Designing a minibinder against a bacterial DUF1491 protein

The target is a bacterial protein of the DUF1491 family. Its binding site spans one face of a helix, the neighboring strands and their loops, forming a largely hydrophobic surface with charged residues around the rim.

Target sequence: MRVTTDFWVSALLRRVFSAGGFAAIVKRGATEAGAVFVMSRNRLGETALYGPAPQTSYDSARPDERHFSPLNVGEDTAALEARLEKEKRFDPDIWVVEIEAGQTPVEELISIAKL

Starting binder sequence: SLKYAGDPLFMQARDLFFAHRRKLVAEKERGVPVAESALDFIKRTKHLHVVNEADAREFDDLYGRLTQ

Predicted starting complex, target first:
């Protein structure tokens, strides 16, 4: 069965902390069906924002998997935060989670869509 | 943050946050360096995880021990 968004976010938290990183829920969204945005910071202080992939992939063998696309590449933190404020205005039901992945690549913690 | 006190998901996040910080303190006391990015994250997200005075005291104690 499909999991609710809050359950999916709970699993993400466990995954990040188990990998030696940190996670925080910056904004709670809709319990059952909110889109999830992830802001990532690495040990070099570089930031990235990830949102739902433009073409949602559904895999009947992996119905709980969410796919993400980078939303700003090479942008500074201020630009990233401005993008998040815009997304919150358009859809107040979104979730925002911030992670610091430590030594683990972010690609091992969330599924990033190719192309 | 008192904003989500009693929300099971935020309480889970809080519990994971403090457990990881206690682990980092133990590691630092054995000579393992603490990454600056971890200290920065901890400081920036304090308000999301502290829900009462006991949390605030534990936060300050652990943070002080991590930055000594």
């Amino acid at each position: 069965m499909r999991v609710t968004t809050d359950f999916w976010v709970s699993a993400l938290l466990r995954r990040v902390f188990s990998a030696g990183g940190f996670a925080a829920i910056v904004k709670r969204g809709a319990t059952e069906a909110g889109a999830v945005f992830v802001m990532s910071r690495n040990r070099l202080g570089e930031t990235a924002l990830y949102g739902p992939a433009p073409q949602t992939s559904y895999d009947s063998a992996r119905p709980d998997e969410r796919h993400f696309s980078p939303l700003n590449v090479g942008e500074d933190t201020a630009a990233l935060e401005a993008r998040l404020e815009k997304e919150k205005r358009f859809d107040p039901d979104i979730w925002v989670v911030e992670i610091e992945a430590g030594q683990t690549p972010v690609e091992e913690l969330i599924s990033i869509a190719k192309l | 943050s008192l904003k989500y006190a009693g929300d099971p998901l935020f309480m889970q996040a809080r519990d994971l946050f403090f457990a990881h910080r206690r682990k980092l303190v133990a590691e630092k006391e054995r000579g393992v360096p603490v990454a600056e990015s971890a200290l920065d994250f901890i400081k920036r997200t304090k308000h999301l995880h502290v829900v009462n005075e006991a949390d605030a005291r534990e936060f300050d104690d652990l943070y002080g021990r991590l930055t000594q």

The binder has 68 residues and meets the site with two helices. Helix 1 runs along target S10, L13 and F17, helix 2 lies across target A24, V26 and E98 to E100, and both touch target F22. All structures and outcomes here are a model's predictions, plausible but never measured. Each trial makes one or more swaps in the incumbent, the best design so far.

1. The swaps Q12E and H20Q both fall in helix 1. Binder Q12 hydrogen-bonds to target S10, including its backbone, while binder H20 rests against target F17, G20 and F22. The pair is superior by the score and is carried forward in the new incumbent. E12 keeps a hydrogen bond to target S10 and adds a salt bridge to R14. Q20 keeps the histidine's packing partners and hydrogen-bonds to the backbone of target F17 and G21. Presumably at least one new side chain suits its surroundings better, but this trial cannot credit either swap or any particular bond.

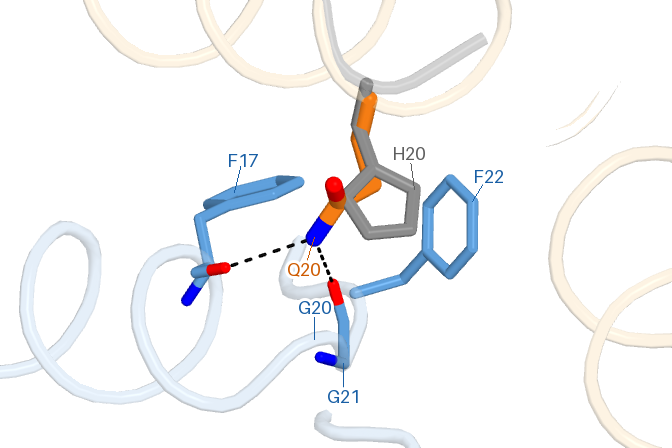
H20Q is shown with the old side chain in gray, the new one in orange, and target F17, G20, G21 and F22 in blue. The close-ups each come from a single predicted structure, whose polar contacts are dashed; the description keeps to bonds found in a majority of the models.

2. D7H changes the loop before helix 1, where binder D7 forms a salt bridge with target R28, and E12G removes the side chain that reaches target S10 and R14. By the model, this variant is far less likely to bind, and the incumbent stays. The binder cannot be placed with confidence, so its new contacts are unknown. Loss of the charge pair with target R28 is one plausible cause, and glycine's tendency to destabilize a helix is another.

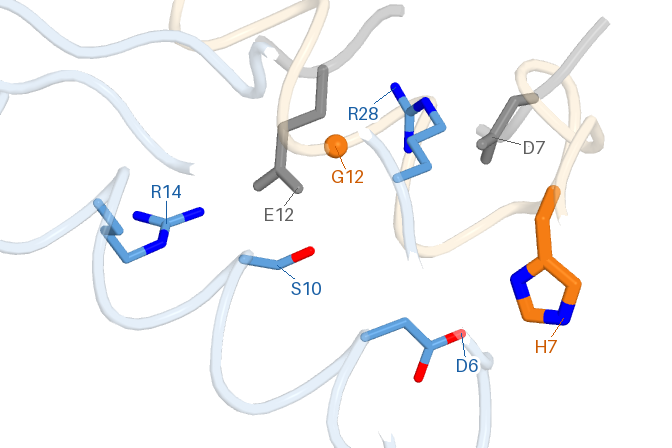
E12G and D7H appear with target D6, S10, R14 and R28.

3. D15E lengthens an acidic side chain on helix 1 that has no lasting contact with the target. The score is essentially unchanged, and the swap is not kept. E15 finds no partner either, which probably explains why so conservative a change goes unnoticed.

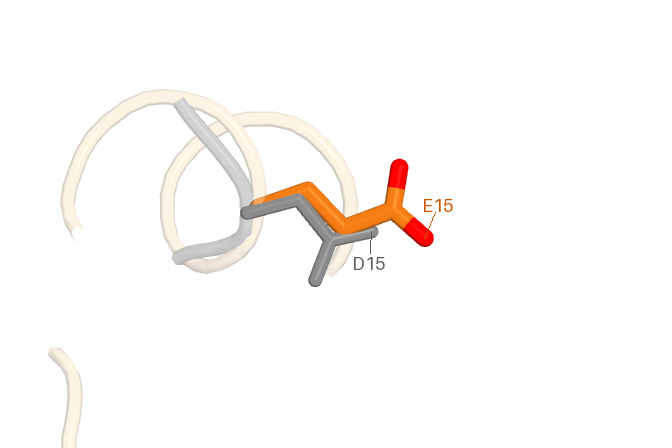
D15E is shown with no target residue near enough to draw.

4. E12L puts a hydrophobic residue where the binder's glutamate hydrogen-bonds to target S10 and pairs with R14. Predicted binding stays about the same, so E12 remains. The leucine lies against those same two residues, while binder F10 gains contact with target R28 and binder L16 with target R14. Either the packing makes up for the polar bonds, or those bonds contribute little.

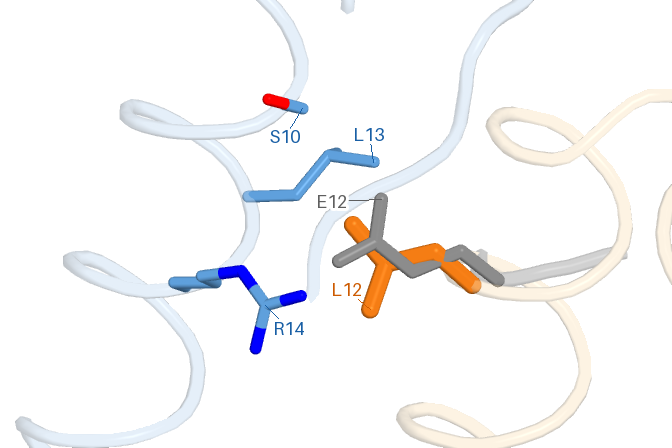
E12L is drawn beside target S10, L13 and R14.

5. Y4D replaces a binder loop tyrosine that leans on target R28, and S37T adds a methyl group to a helix 2 serine that hydrogen-bonds to target E100. The variant is level with the incumbent by the score and is set aside. D4 has no stable partner, whereas T37 keeps the hydrogen bond and also touches target R43. Binder A35 and L16 gain contact with target R43 and R14 respectively, and binder D7 loses its packing on target R28. The tyrosine appears dispensable, although gains elsewhere could mask its loss.

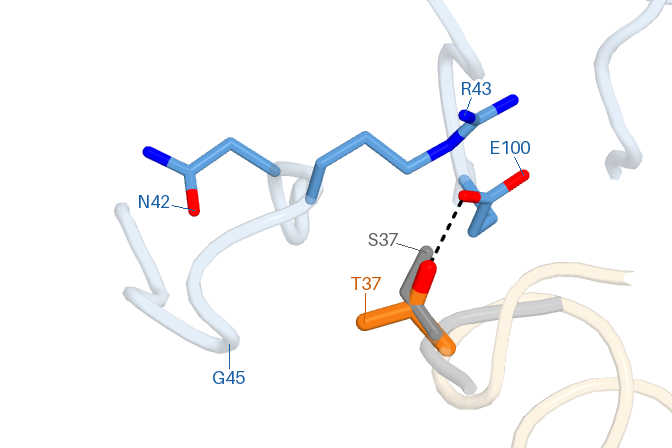
S37T appears among target N42, R43, G45 and E100.

6. E12R reverses the charge facing target S10 and R14, and A13D puts an acid on helix 1 where alanine only grazes target L13 and I25. Together they are predicted to diminish binding greatly, and both are dropped. R12 still hydrogen-bonds to target S10 and pairs with D6, but sits near the like charge of R14. Binder D13 forms a salt bridge with target R28, while binder D7 loses its own. Binder L9 also loses target V9, though binder L16 gains target R14. The new aspartate may compete with D7 and pay a price for shedding water beside hydrophobic residues, but the two swaps are not separated here.

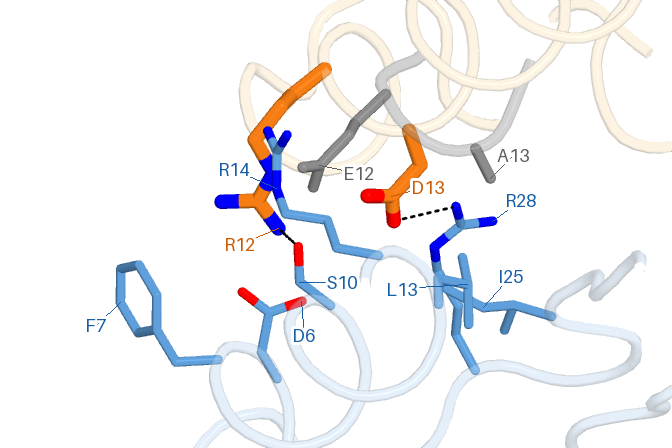
E12R and A13D are shown with target D6, S10, L13, R14, I25 and R28.

7. R21M exchanges a helix 1 arginine that lies against target F22 for an uncharged, flexible side chain. The swap is predicted to boost binding, and it joins E12 and Q20 in the incumbent. M21 rests on the same ring, and binder F10 picks up contact with target R28. A likely reason is that methionine covers an aromatic surface without bringing a charge into hydrophobic surroundings.

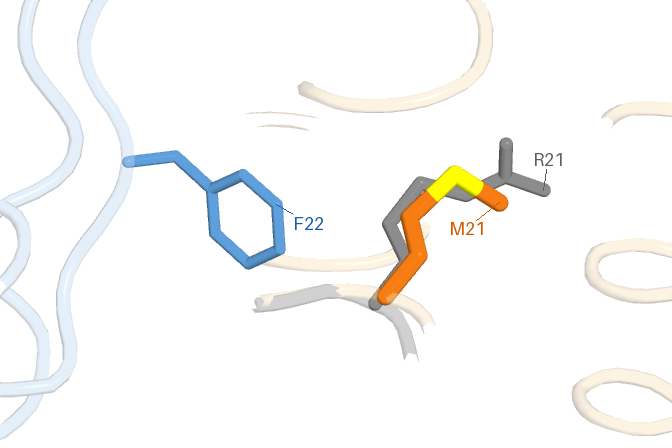
R21M is drawn next to target F22.

8. L16Y enlarges a helix 1 residue touching target L13 and F17, while Q20M removes the amide that bonds to the backbone of target F17 and G21. By the model, the result is about as likely to bind as the incumbent, which stands. Y16 extends its packing to target R14, and M20 still covers target F17, G20 and F22, without the hydrogen bonds. Binder A19 gains target F17, and binder E12 loses its salt bridge. Added packing may balance the lost polar contacts, or those contacts may be worth little.

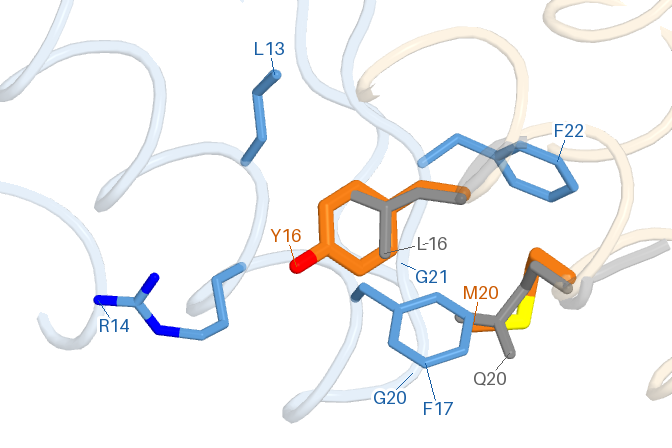
Q20M and L16Y appear with target L13, R14, F17, G20, G21 and F22.

9. L24S shrinks a helix 1 leucine resting on target F22. R44K alters a helix 2 arginine that pairs with target E98 close to the positive target R41. The score hardly moves, and neither swap is kept. S24 only brushes the ring, while K44 bridges to both target E81 and E98, still near R41. Several other binder residues surround target F22, which may make this leucine easy to spare.

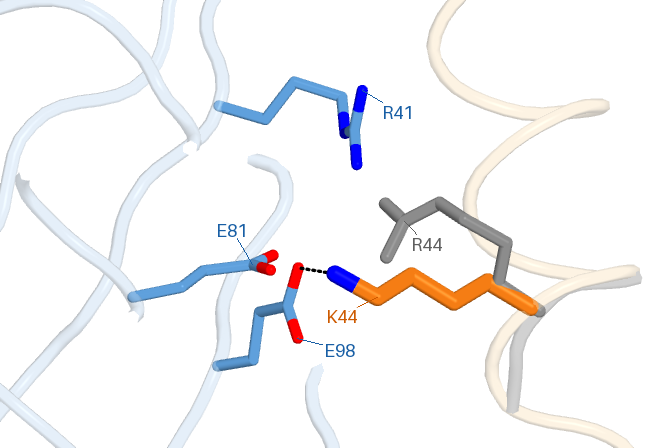
R44K is shown with target R41, E81 and E98.

10. E12R now comes alone, replacing the binder glutamate that bonds to target S10 and R14. It is neither superior nor inferior by the score, and E12 stays. R12 keeps the hydrogen bond to target S10 but trades the salt bridge for a nearby like charge. Charge therefore seems to matter little here, which points to A13D, alone or in combination, as the trouble in trial 6.

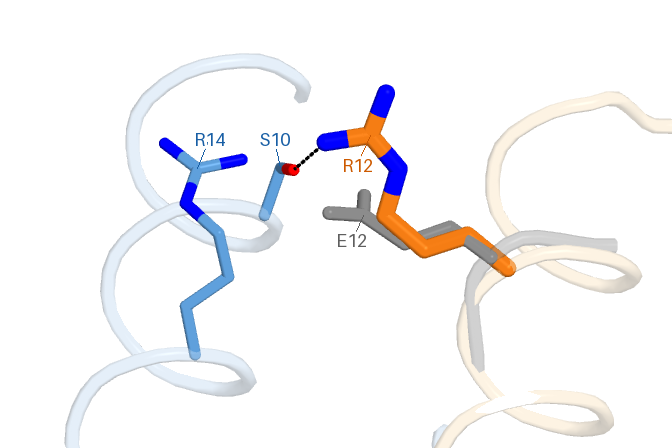
E12R is drawn beside target S10 and R14.

11. E12Q restores the binder's starting glutamine in place of the glutamate contacting target S10 and R14. Predicted binding is much the same, and the incumbent holds. Q12 packs against target S10 and hydrogen-bonds to it as it did at the start, with no salt bridge. Since undoing Q12E has no clear cost, H20Q is the likelier source of the gain in trial 1, although M21 has arrived in the meantime.

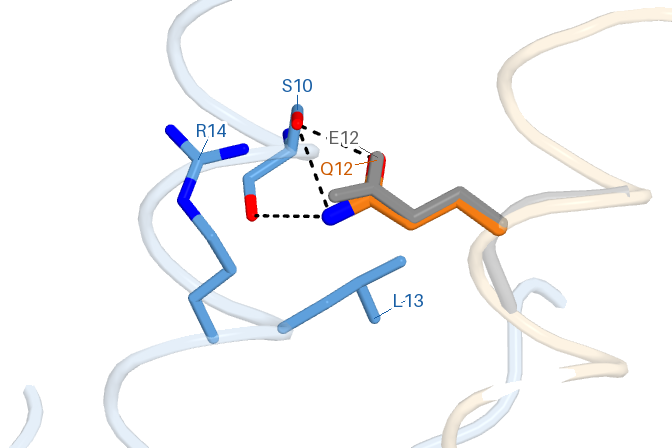
E12Q appears with target S10, L13 and R14.

12. L9V shortens a helix 1 leucine nestled among target D6, V9, S10, I25 and W95, and F17Y adds a hydroxyl to a binder ring touching target F22. The model finds the variant no more or less likely to bind, so it is not adopted. The valine reaches only target D6 and I25, and the tyrosine stays on target F22. Binder F10 loses target I25 and R28, while binder A13 gains target I25. The contacts do not explain why this thinner packing costs so little.

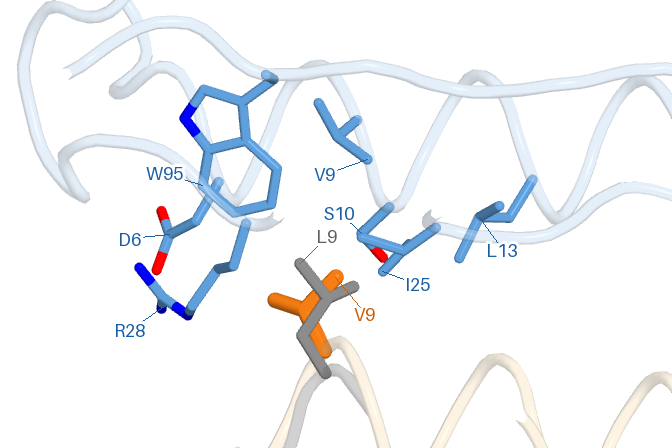
L9V is shown among target D6, V9, S10, L13, I25, R28 and W95.

13. L9I puts an isomer of leucine into that same pocket by target I25 and W95, and S37N replaces the serine bonded to target E100. The pair ties with the incumbent by the score and is left behind. I9 retains all the leucine's partners, but N37 scarcely reaches target E100. The pocket seems to accept either branching pattern, and the hydrogen bond from binder position 37 looks optional.

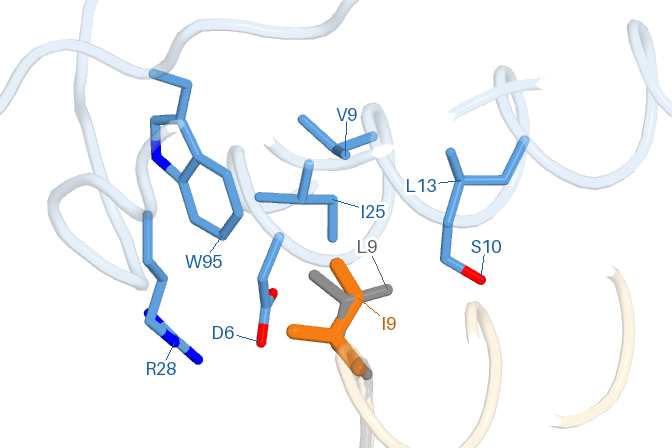
L9I is drawn with target D6, V9, S10, L13, I25, R28 and W95.

14. F10A removes a helix 1 ring that lies on target I25 and R28. The swap is predicted to leave binding about where it is, and F10 is retained. A10 makes no persistent contact with the target. The ring apparently adds little, a reminder that a large residue can sit in an interface without carrying it.

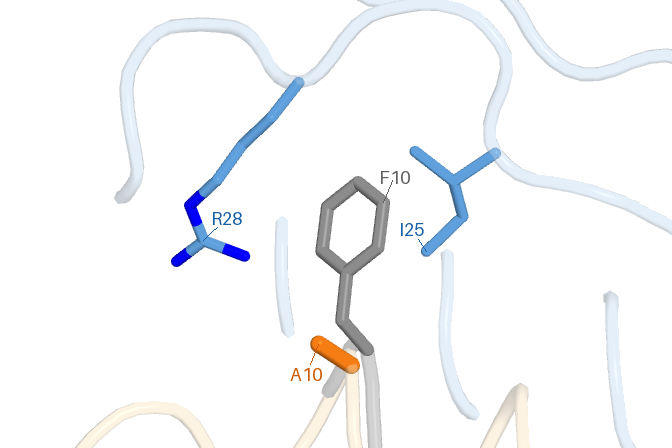
F10A appears beside target I25 and R28.

15. A35E adds a negative charge in the binder loop before helix 2, where alanine has no steady partner. The score is about equal, so the incumbent is unchanged. E35 makes only glancing contact with target R43. Opposite charges on exposed loops are often well solvated apart, which may be why no useful pair forms.

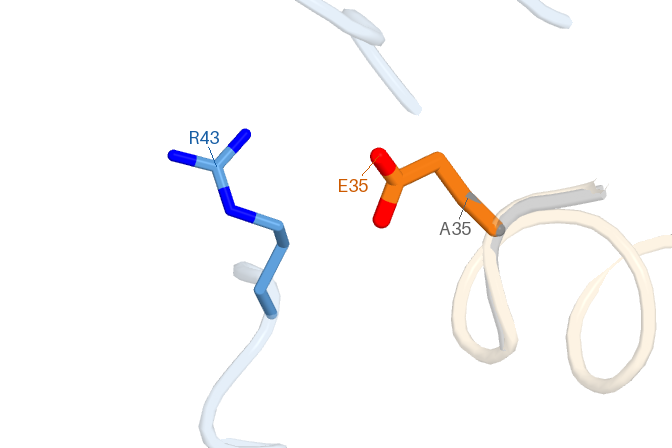
A35E is shown with target R43.

16. A13N places a neutral amide where binder alanine lightly touches target L13 and I25, and K43R changes a helix 2 lysine with no regular target contact. By the model, binding is about as likely as before, and neither swap goes forward. N13 packs against target L13 and hydrogen-bonds to the backbone of target A23 and I25, while binder R43 remains unengaged. The new bonds may only repay the cost of taking the amide out of water. Asparagine is close to aspartate in size, so the loss in trial 6 probably reflects charge more than bulk.

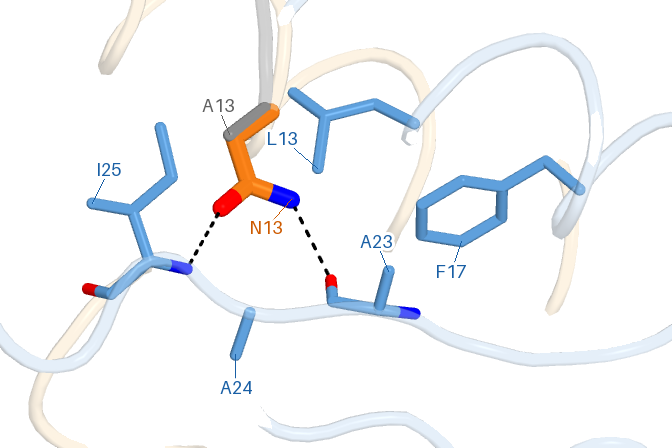
A13N is drawn among target L13, F17, A23, A24 and I25.

17. L16F sets an aromatic ring where the helix 1 leucine meets target L13 and F17. It is predicted neither to boost nor to diminish binding, and L16 stays. F16 keeps both partners and adds target R14, as tyrosine does in trial 8. Leucine probably covers the useful hydrophobic surface already.

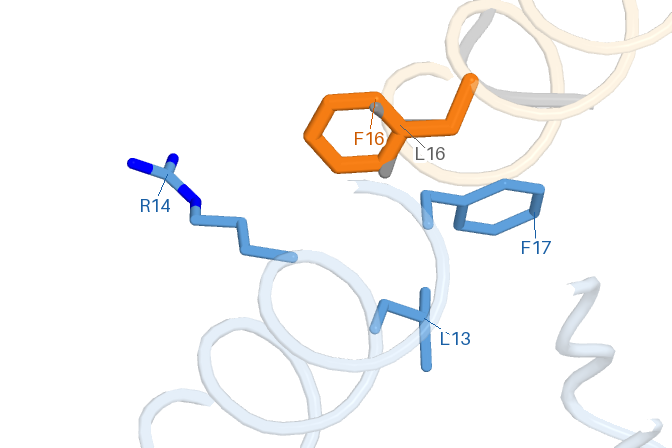
L16F appears with target L13, R14 and F17.

18. Q20A trims the binder glutamine that contacts target F17, G20, G21 and F22, and R44K again replaces the arginine paired with target E98. The variant matches the incumbent by the score and does not replace it. A20 still touches target F17 and F22 but makes no hydrogen bonds, and K44 pairs with target E81 and E98 near R41. With trial 8, this suggests that the glutamine's bonds are not essential. The early gain may owe more to removing histidine, though companion swaps cloud both comparisons.

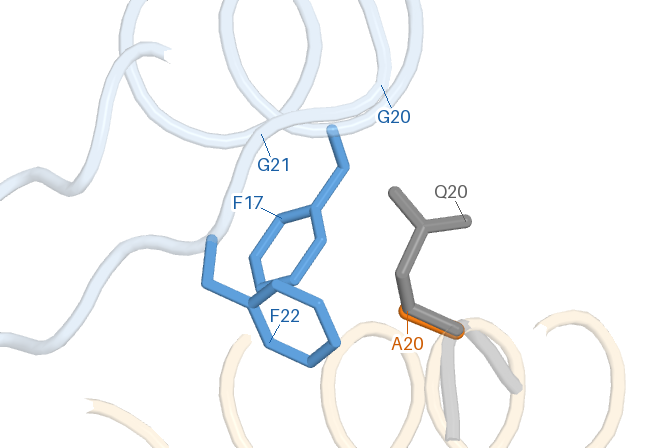
Q20A is shown beside target F17, G20, G21 and F22.

19. L9W brings tryptophan to the helix 1 position that contacts target D6, V9, S10, I25 and W95. The variant is inferior by the score, and leucine is kept. W9 hydrogen-bonds to target D6 and lies against D6, F7 and S10, no longer reaching V9, I25 or W95. Binder F10 also loses target I25 and R28, and binder L16 loses target L13. The indole is probably too large for the pocket and disturbs the seating of helix 1.

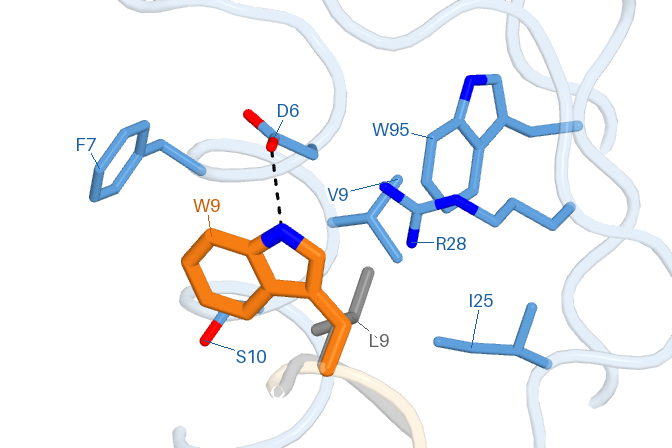
L9W is drawn with target D6, F7, V9, S10, I25, R28 and W95.

The best design overall is the incumbent from trial 7, carrying Q12E, H20Q and R21M. It is far superior to the start by the score, and its interface is predicted with confidence.

Final binder sequence: SLKYAGDPLFMEARDLFFAQMRKLVAEKERGVPVAESALDFIKRTKHLHVVNEADAREFDDLYGRLTQ

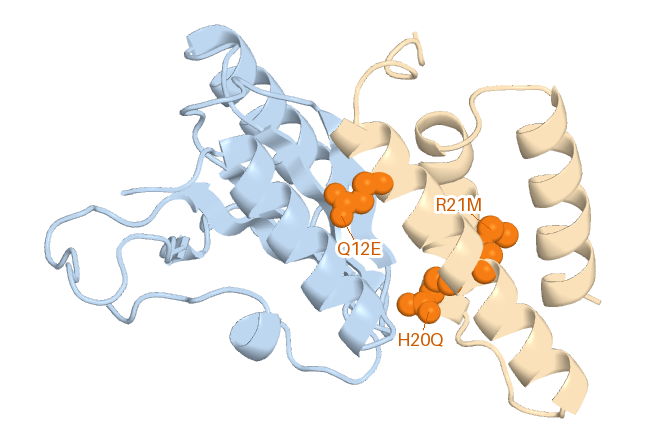
The whole final complex is shown with the target in pale blue, the binder in pale orange, and the side chains that differ from the start as orange spheres.

The predictions favor a binder that surrounds target F22 with hydrophobic side chains, here binder F17, M21, L24, A38, F41 and I42. Methionine in place of arginine at position 21 is the only gain traced to a single swap. Binder F41 spreads across the target's strands, with T45, L48 and H49 alongside, though their importance is inferred from contacts alone. On the rim, binder D40 pairs with target R41, and either arginine or lysine at binder position 44 pairs with target E98.

Along helix 1, the model favors a medium aliphatic residue at position 9, leucine or an aromatic ring at 16, and a small neutral residue at 13. Glutamine appears preferable to histidine at 20, where methionine and alanine are also tolerated in paired swaps. Position 12 accepts acidic, basic, amide and aliphatic side chains, and position 10 can do without its ring. An acid at binder position 7, facing target R28, seems worth keeping, since both large predicted losses remove that acid or break its salt bridge. The changes to avoid are tryptophan at 9 and, on the evidence of paired swaps, aspartate at 13 and histidine at 7 combined with glycine at 12.